# Changing a nanobody against an HTH dtxR-type domain-containing protein

The target was an HTH dtxR-type domain-containing protein from the Terrabacteria group.

Target sequence: MESKKYSESLENYLEAICMHGGINVRSIDLAKQLKVSRASVNKAINTLIEEGLVEKELYGDISLTPKGKEISHKILWKHNLLKSFLINILKVEPEIANEEACGIEHSISDETGRKLEKFMEQLKTE

Starting nanobody, numbered sequentially along the chain: QVQLQESGGGLVQAGGSLRLSCAASGHTSSITTMGWFRQAPGKEREFVGAINLRDDSTSYADSVKDRFTISRDNAKNTVYLEMNNLKPEDTAVYYCAAADLGSGRSRNRFFYIYWGQGTQVTVSS

This is the structural model for those sequences.
Amino acid sequence: MESKKYSESLENYLEAICMHGGINVRSIDLAKQLKVSRASVNKAINTLIEEGLVEKELYGDISLTPKGKEISHKILWKHNLLKSFLINILKVEPEIANEEACGIEHSISDETGRKLEKFMEQLKTE
Amino acid sequence: QVQLQESGGGLVQAGGSLRLSCAASGHTSSITTMGWFRQAPGKEREFVGAINLRDDSTSYADSVKDRFTISRDNAKNTVYLEMNNLKPEDTAVYYCAAADLGSGRSRNRFFYIYWGQGTQVTVSS
Repeated sequence: MESKKYSESLENYLEAICMHGGINVRSIDLAKQLKVSRASVNKAINTLIEEGLVEKELYGDISLTPKGKEISHKILWKHNLLKSFLINILKVEPEIANEEACGIEHSISDETGRKLEKFMEQLKTE
Repeated sequence: QVQLQESGGGLVQAGGSLRLSCAASGHTSSITTMGWFRQAPGKEREFVGAINLRDDSTSYADSVKDRFTISRDNAKNTVYLEMNNLKPEDTAVYYCAAADLGSGRSRNRFFYIYWGQGTQVTVSS
């Protein structure tokens, strides 16, 4: 049994919705950010609705459910943590760090993320 | 996704004042904290102060408390560092930084993901 519940593609949609505020997000903005068609966005959104992670508002805008917000925050937390580690500790170029953080964030457990976070908090800043 | 640009650095006499600006552009809704750091020659980059963009609360390093003030323009995604009663030891390159942090980590440079290129402040005696 796999412990991962959602594809990387669906997680990227959740993350994007969260980055736009998570409430009354327009599908055209998601299509633009993710560089996909409006049809692809609509298909992904329908899957997320079936999973109970998003809902449609009046006039078709998209909002995260409480469950969707919880999952989205975990994905975004891992992204920001990995990006900061790559930039500040490993000195990776910011554009590359962003791309690599996006690739890694779906593959590490919450426990590994917490251990990385603790490691970074314990580094001497002075 | 977020670009930061500092401005306002320069040469000032001890006891003088200077105002630095940091303009943020791009996907700025993804950040909740903006901070100021500085690095003098031969020293580590050190925390100066930070502002929480949700409630405008501020924090400062002890060395600049009561002399420096952080504020922002709500309409322009711009944060300011007002530096008063400047001393030669304030001479450094000043960096603006940003991230989605929450209040507990604003002093830790390792958690900031966006950085400006820095602006030089030189305080002559």

All structures and effects described here were computed by a prediction model, not measured, and real binding may differ.

## 1. Phe110→Asp

Phe110→Asp in the binder's CDR3 loop likely disfavored complex formation, and strongly. Phe110 had rested against target Asn88, Ile89, Leu123 and Thr125, with its backbone hydrogen-bonded to Asn88. The variant could not be placed reliably, perhaps because a charged carboxylate suited this partly greasy patch poorly. The starting design remained the template, meaning the best design so far and the basis of the next variant.

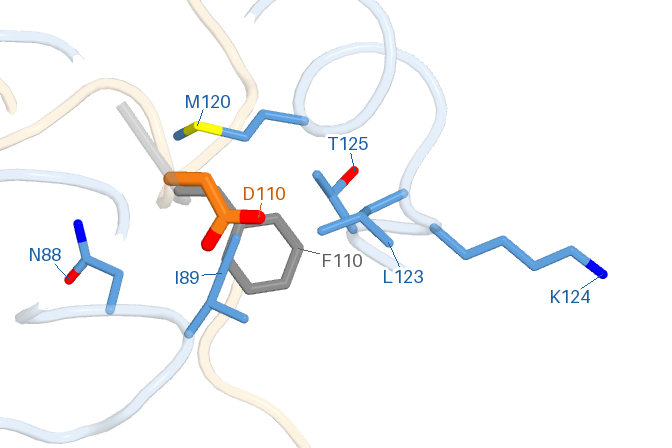
Phe110→Asp overlaid on the template's pose, with the old side chain gray, the new one orange, and target residues including Asn88, Ile89 and Leu123 blue. These views use one predicted model apiece and draw its polar contacts as dashes; the text goes by what most predictions agree on, which may be fewer bonds.

## 2. Thr32→Asn, Arg105→Ser, Ser106→Pro, Ile113→Thr

The predicted consequence of these four changes was weakened binding. Arg105 had formed salt bridges with target Glu117 and Glu121, and Ile113 had lain against target Lys83 and Ser84, while Thr32 and Ser106 had no steady contacts. No dependable complex emerged. Lost charge, reduced nonpolar surface or a proline-constrained loop could each have contributed. The template stood.

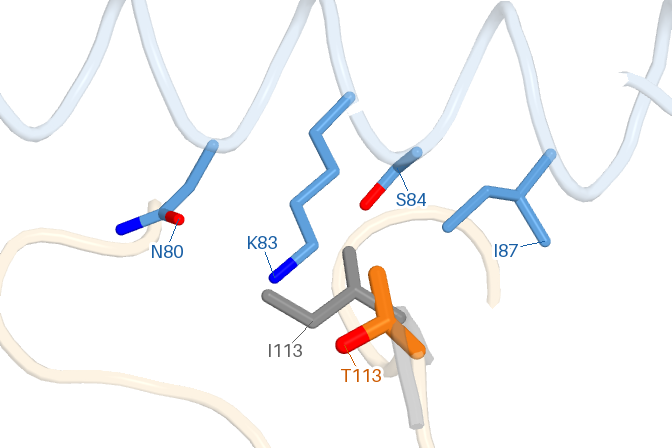
Ile113→Thr beside target Asn80, Lys83, Ser84 and Ile87.

## 3. Ser29→Ala, Phe110→Thr, Phe111→Trp, Tyr114→Thr

Probably, these changes left the binder holding the target far less tightly. Ser29 and Tyr114 had only grazed the target, but Phe110 had covered target Ile89 and Leu123, and Phe111 had met target Glu117, Met120 and Glu121. Shrinking one phenylalanine and enlarging the other may have spoiled the fit, though there was no trustworthy pose to inspect. None was kept.

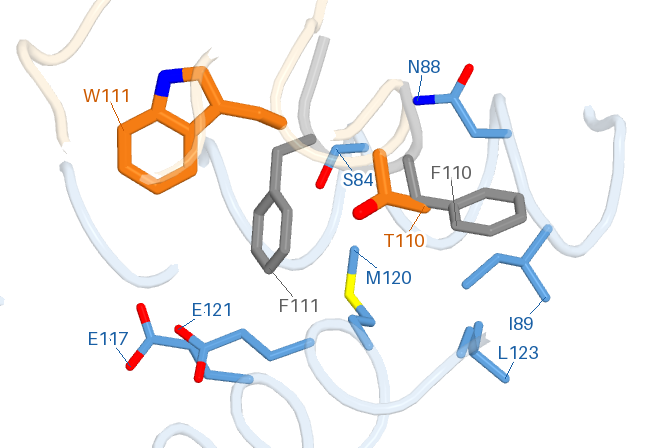
Phe110→Thr and Phe111→Trp overlaid on the template's pose near target Ile89, Met120 and Leu123.

## 4. Ser29→Asn

The Ser29→Asn change seemed to do little to predicted binding. In CDR1, serine had brushed target Met19, and asparagine brushed target Gly21 instead. Exchanging small polar residues at the rim presumably mattered little, and the template kept serine.

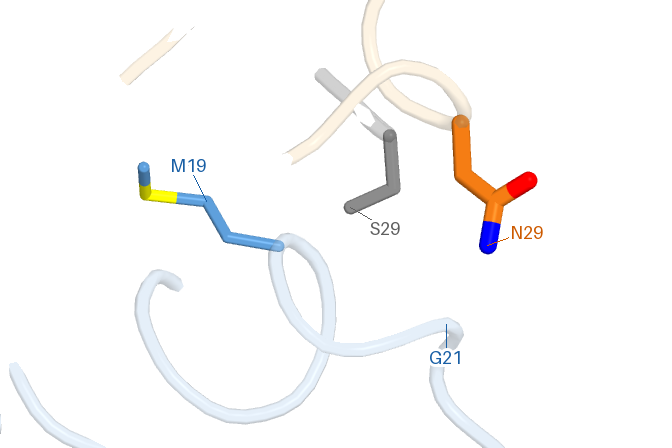
Ser29→Asn beside target Met19 and Gly21.

## 5. Tyr112→Leu

The predicted effect of Tyr112→Leu on binding was strongly negative. Tyr112 had hydrogen-bonded to target Asn88 through its backbone, which leucine could also supply, yet the variant found no convincing placement. The contacts did not explain this, although the ring may have supported the shape of CDR3. Tyrosine stayed.

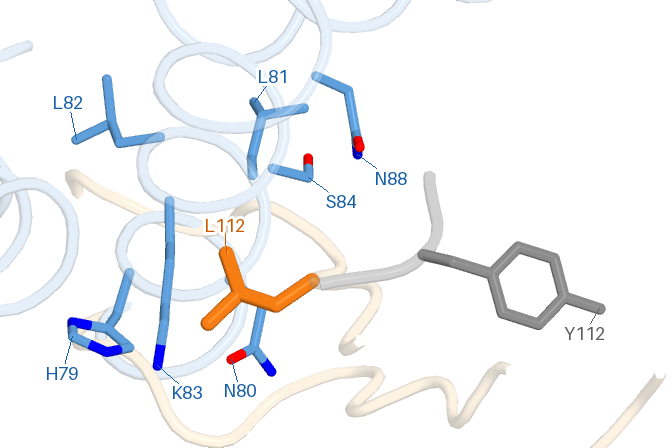
Tyr112→Leu overlaid on the template's pose near target Lys83, Ser84 and Asn88.

## 6. Ile113→Met

For Ile113→Met, the computed binding verdict was very unfavorable. Isoleucine had sat against Lys83 and Ser84 on a target helix, whereas with methionine the binding geometry was uncertain. Both are hydrophobic, so shape may have mattered: isoleucine is compact and branched near the backbone, while methionine is long and flexible. The change was dropped.

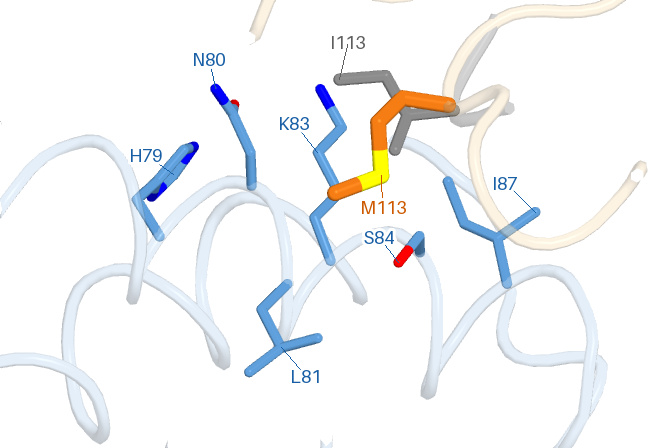
Ile113→Met overlaid on the template's pose near target Lys83, Ser84 and Ile87.

## 7. Ser29→Pro, Asn108→Tyr, Tyr112→Arg, Tyr114→His

Together, these changes likely made complex formation much less favorable. Asn108 had leaned on target Thr125 and Tyr112 had bonded to target Asn88, while the other two made only glancing contact. No reliable pose remained. The result echoed the earlier loss of Tyr112, but could not be assigned to one change. The template was unchanged.

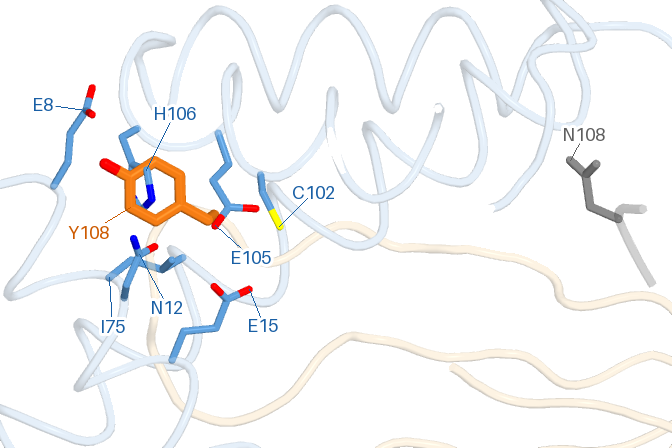
Asn108→Tyr overlaid on the template's pose, with target residues including Glu8, Asn12, Glu105 and His106.

## 8. Ser103→Leu

The modelled consequence of Ser103→Leu was greatly strengthened binding. Serine at this CDR3 position had made no steady contact, whereas leucine settled against target Asn80 and Leu81. Its neighbors engaged too: Asp100 met target Asn80, and Leu101 touched target Leu76 while its backbone hydrogen-bonded to Asn80.

Arg105 lost its salt bridges to target Glu117 and Glu121. Burying a nonpolar side chain against the helix, and drawing the adjoining loop in with it, apparently outweighed that loss. This variant became the template.

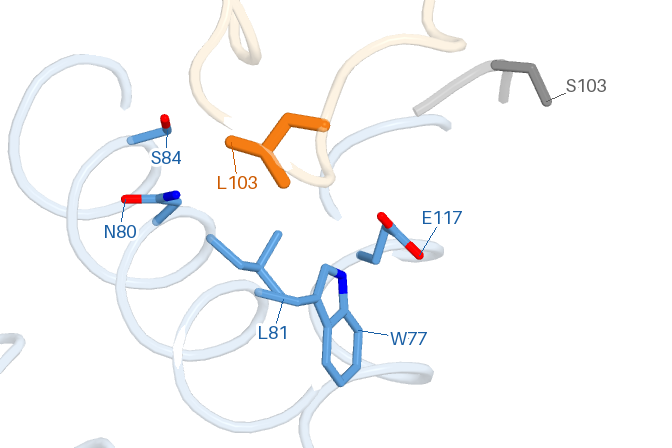
Ser103→Leu near target Trp77, Asn80 and Leu81, with the old binder overlaid on the new pose.

## 9. Met34→Ile, Ser106→Val, Phe110→Leu, Ile113→Val

These changes probably left the nanobody binding much less tightly. In the new template, Ser106 hydrogen-bonded to target Glu121, Phe110 still covered its patch, and Ile113 also reached target Ile87. Met34 had no steady contact. Removing a hydroxyl while trimming two packing side chains may have been too much at once, but the variant's placement was too uncertain to tell. None carried forward.

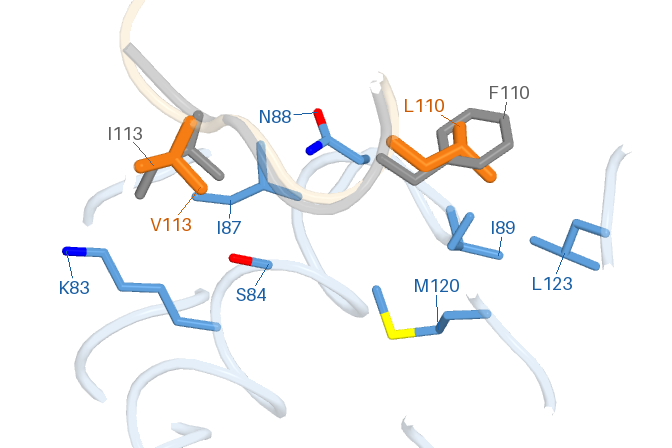
Phe110→Leu and Ile113→Val overlaid on the template's pose near target Ile87, Ile89 and Leu123.

## 10. Phe110→Leu

Alone, Phe110→Leu seemed to make no real difference to predicted binding. Leucine retained the backbone hydrogen bond to target Asn88 and the contacts with Ile89 and Leu123, though it no longer packed against Asn88. Binder Asn108 lost its bond to the backbone of target Glu121. A sizable hydrophobic side chain apparently sufficed here without a ring. The template kept phenylalanine.

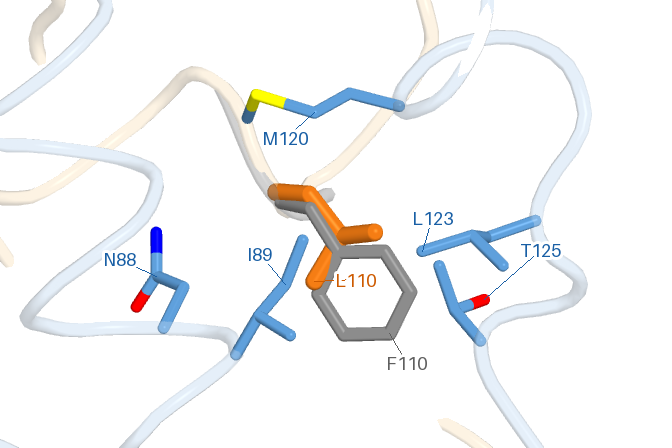
Phe110→Leu beside target Asn88, Ile89 and Leu123.

## 11. Ser29→Asp, Asp100→Glu, Gly102→Ser, Phe111→Met

The computed effect of this set on binding was sharply negative. Phe111 had nestled among target Leu81, Glu117, Met120 and Glu121. In a shifted pose, Met111 offered only a backbone hydrogen bond to target Asn80, and Leu103 lost its packing. Positions 29 and 102 made little contact before or after.

Glu100 gained a salt bridge to target Lys83 and hydrogen bonds to His79 and Asn80, but the new polar contacts evidently did not repay the lost hydrophobic ones. The template stood.

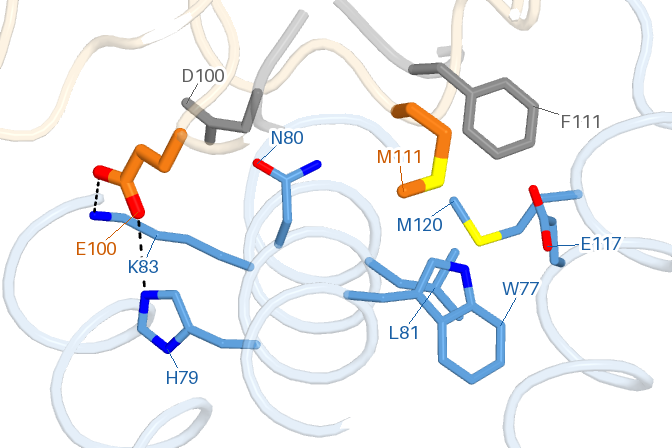
Phe111→Met and Asp100→Glu near target His79, Asn80, Lys83 and Met120.

## 12. Thr33→Ala, Ser106→Pro, Phe110→Leu, Ile113→Val

For this combination, the predicted verdict was strongly unfavorable. Leu110 held its patch and added target Lys124, Val113 kept target Ser84 and Ile87 but not Lys83, and position 33 stayed out of contact. Pro106 lost serine's hydrogen bond to target Glu121, and binder Asn108 lost its bonds to the target backbone at Met120 and Glu121.

Proline may have distorted that stretch of CDR3, although no variant tested it alone. A new bond from Ser29 to the backbone of target Met19 did not rescue the variant, which was set aside.

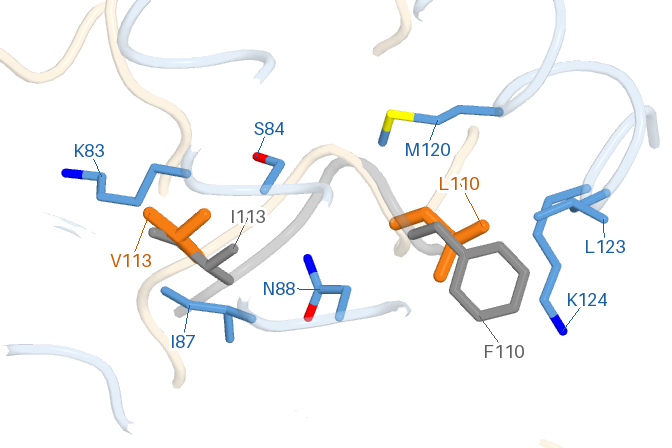
Phe110→Leu and Ile113→Val beside target Ser84, Ile87, Leu123 and Lys124.

## 13. Leu53→Trp, Ser57→Glu, Leu101→Gly, Ile113→Thr

These changes likely disfavored complex formation by a wide margin. Leu53 and Ser57, in CDR2, had lacked steady contacts. Glycine removed the side chain that had met target Leu76, and threonine put a hydroxyl at a position that had faced target Ile87. Either might have cost nonpolar packing, but no credible pose was available to show it. The template was retained.

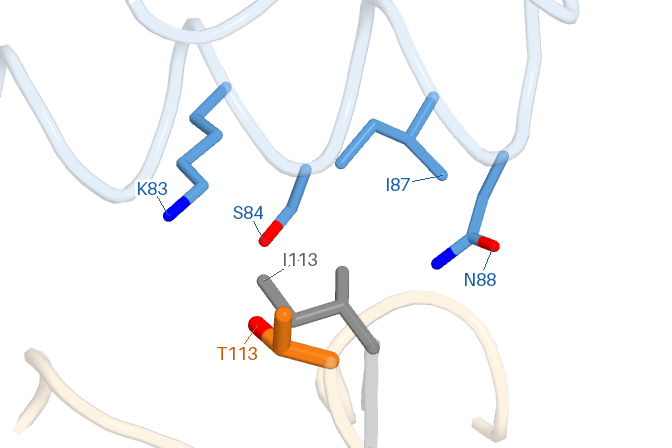
Ile113→Thr overlaid on the template's pose near target Lys83, Ser84 and Ile87.

## 14. Phe110→Tyr

The expected consequence of Phe110→Tyr was roughly preserved binding. Tyrosine kept phenylalanine's contacts and also reached target Thr125, while binder Ser106 lost its bond to target Glu121. The patch seemed to accept a hydroxyl when the ring remained. With no clear gain, the template kept Phe110.

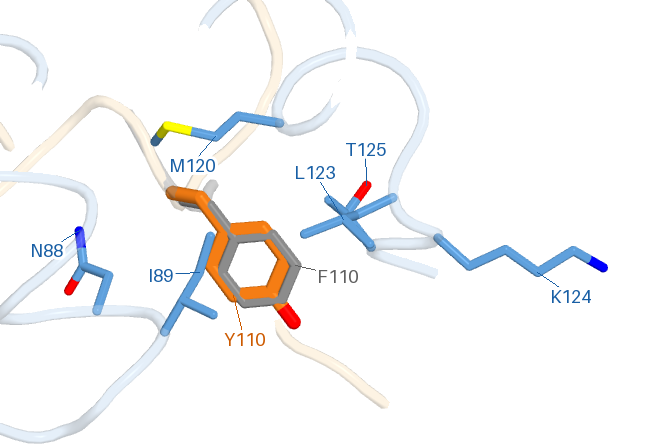
Phe110→Tyr beside target Asn88, Ile89, Leu123 and Thr125.

## 15. Arg107→Ile, Arg109→Lys, Phe110→Gln, Phe111→Leu

Probably, this set left the binder attached far more weakly. The arginines had only skimmed target Glu121 and Asn88, whereas both phenylalanines had packed extensively. A polar residue at 110 and a smaller one at 111 were therefore plausible causes, though the variant had no well-defined pose. It was discarded.

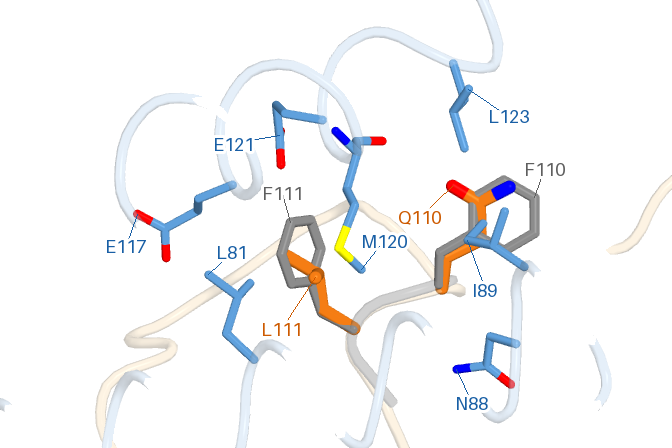
Phe110→Gln and Phe111→Leu overlaid on the template's pose near target Leu81, Ile89, Met120 and Leu123.

## 16. Leu101→Gly, Leu103→Ile, Ser106→Arg, Tyr112→Glu

These changes seemed to hurt predicted binding badly. The two leucines had covered target Leu76, Asn80 and Leu81, while Ser106 and Tyr112 had bonded to target Glu121 and Asn88, respectively. With so much altered and no reliable placement, whether isoleucine could serve at 103 remained open. The template stayed as it was.

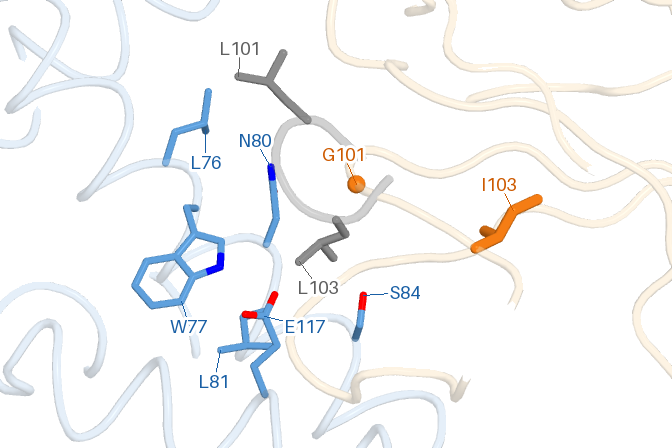
Leu103→Ile and Leu101→Gly overlaid on the template's pose near target Leu76, Asn80 and Leu81.

## 17. Ala99→Leu, Asp100→Glu, Gly104→Thr, Ile113→Val

The predicted effect of these changes on binding was positive. Glu100, a methylene longer than aspartate, kept contact with target Asn80 and formed a salt bridge with target Lys83. Val113 gave up Lys83 but held Ser84 and Ile87. Positions 99 and 104 had no steady contacts before or after, though they may have shaped the loop.

Elsewhere, Arg105 regained its salt bridge to target Glu117, and Ser29 bonded to the backbone of target Met19. Ser106 and Asn108 lost their bonds to target Glu121, and Phe110 stopped packing against target Asn88. Better charge pairing may have helped, but no single change could be credited. All four entered the template.

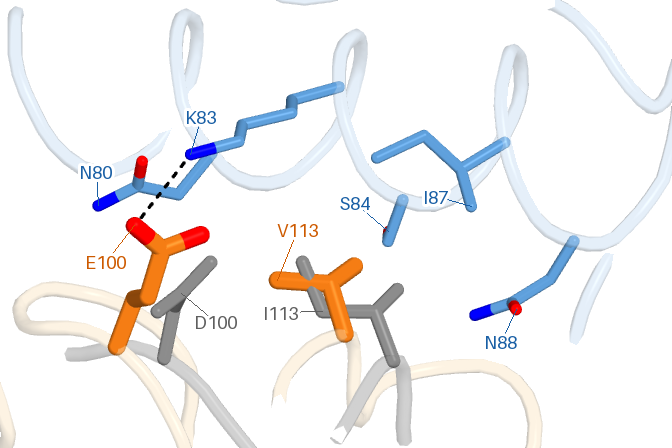
Ile113→Val and Asp100→Glu beside target Asn80, Lys83, Ser84 and Ile87.

## The final design and what the target wants

The best design was variant 17, which carried Ala99→Leu, Asp100→Glu, Ser103→Leu, Gly104→Thr and Ile113→Val and was predicted to bind far better than the start.

Final sequence: QVQLQESGGGLVQAGGSLRLSCAASGHTSSITTMGWFRQAPGKEREFVGAINLRDDSTSYADSVKDRFTISRDNAKNTVYLEMNNLKPEDTAVYYCAALELGLTRSRNRFFYVYWGQGTQVTVSS

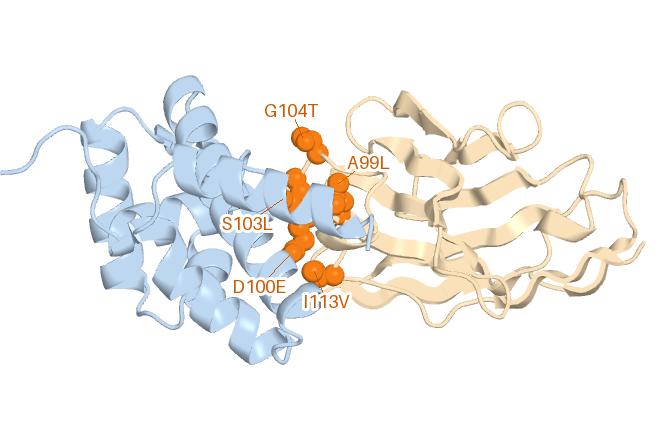
The final complex, with the target pale blue, the binder pale orange and the side chains that differ from the start as orange spheres.

The predictions favored a binder whose CDR3 laid hydrophobic side chains across the target's helices. Leu103, against target Asn80 and Leu81, gave the only gain traced to one change. Position 110, facing target Ile89 and Leu123, called for a large, mostly nonpolar residue: phenylalanine, leucine or tyrosine. Phe111 beside target Met120 and Leu101 beside target Leu76 also looked worth keeping, though neither was changed alone. Tyrosine was preferred at 112, and isoleucine, or valine in the final combination, at 113.

Around this core, the favored design paired Glu100 with target Lys83 and Arg105 with target Glu117 and Glu121, while the backbones of 110 and 112 bonded to target Asn88.

The predictions argued against Asp110, Leu112 and Met113, and less directly against Thr113, Gly101, replacing Ser106 or trading core packing for polar contacts. Glu100 and Val113 each also appeared in much poorer variants, so they were favored only as part of the final combination.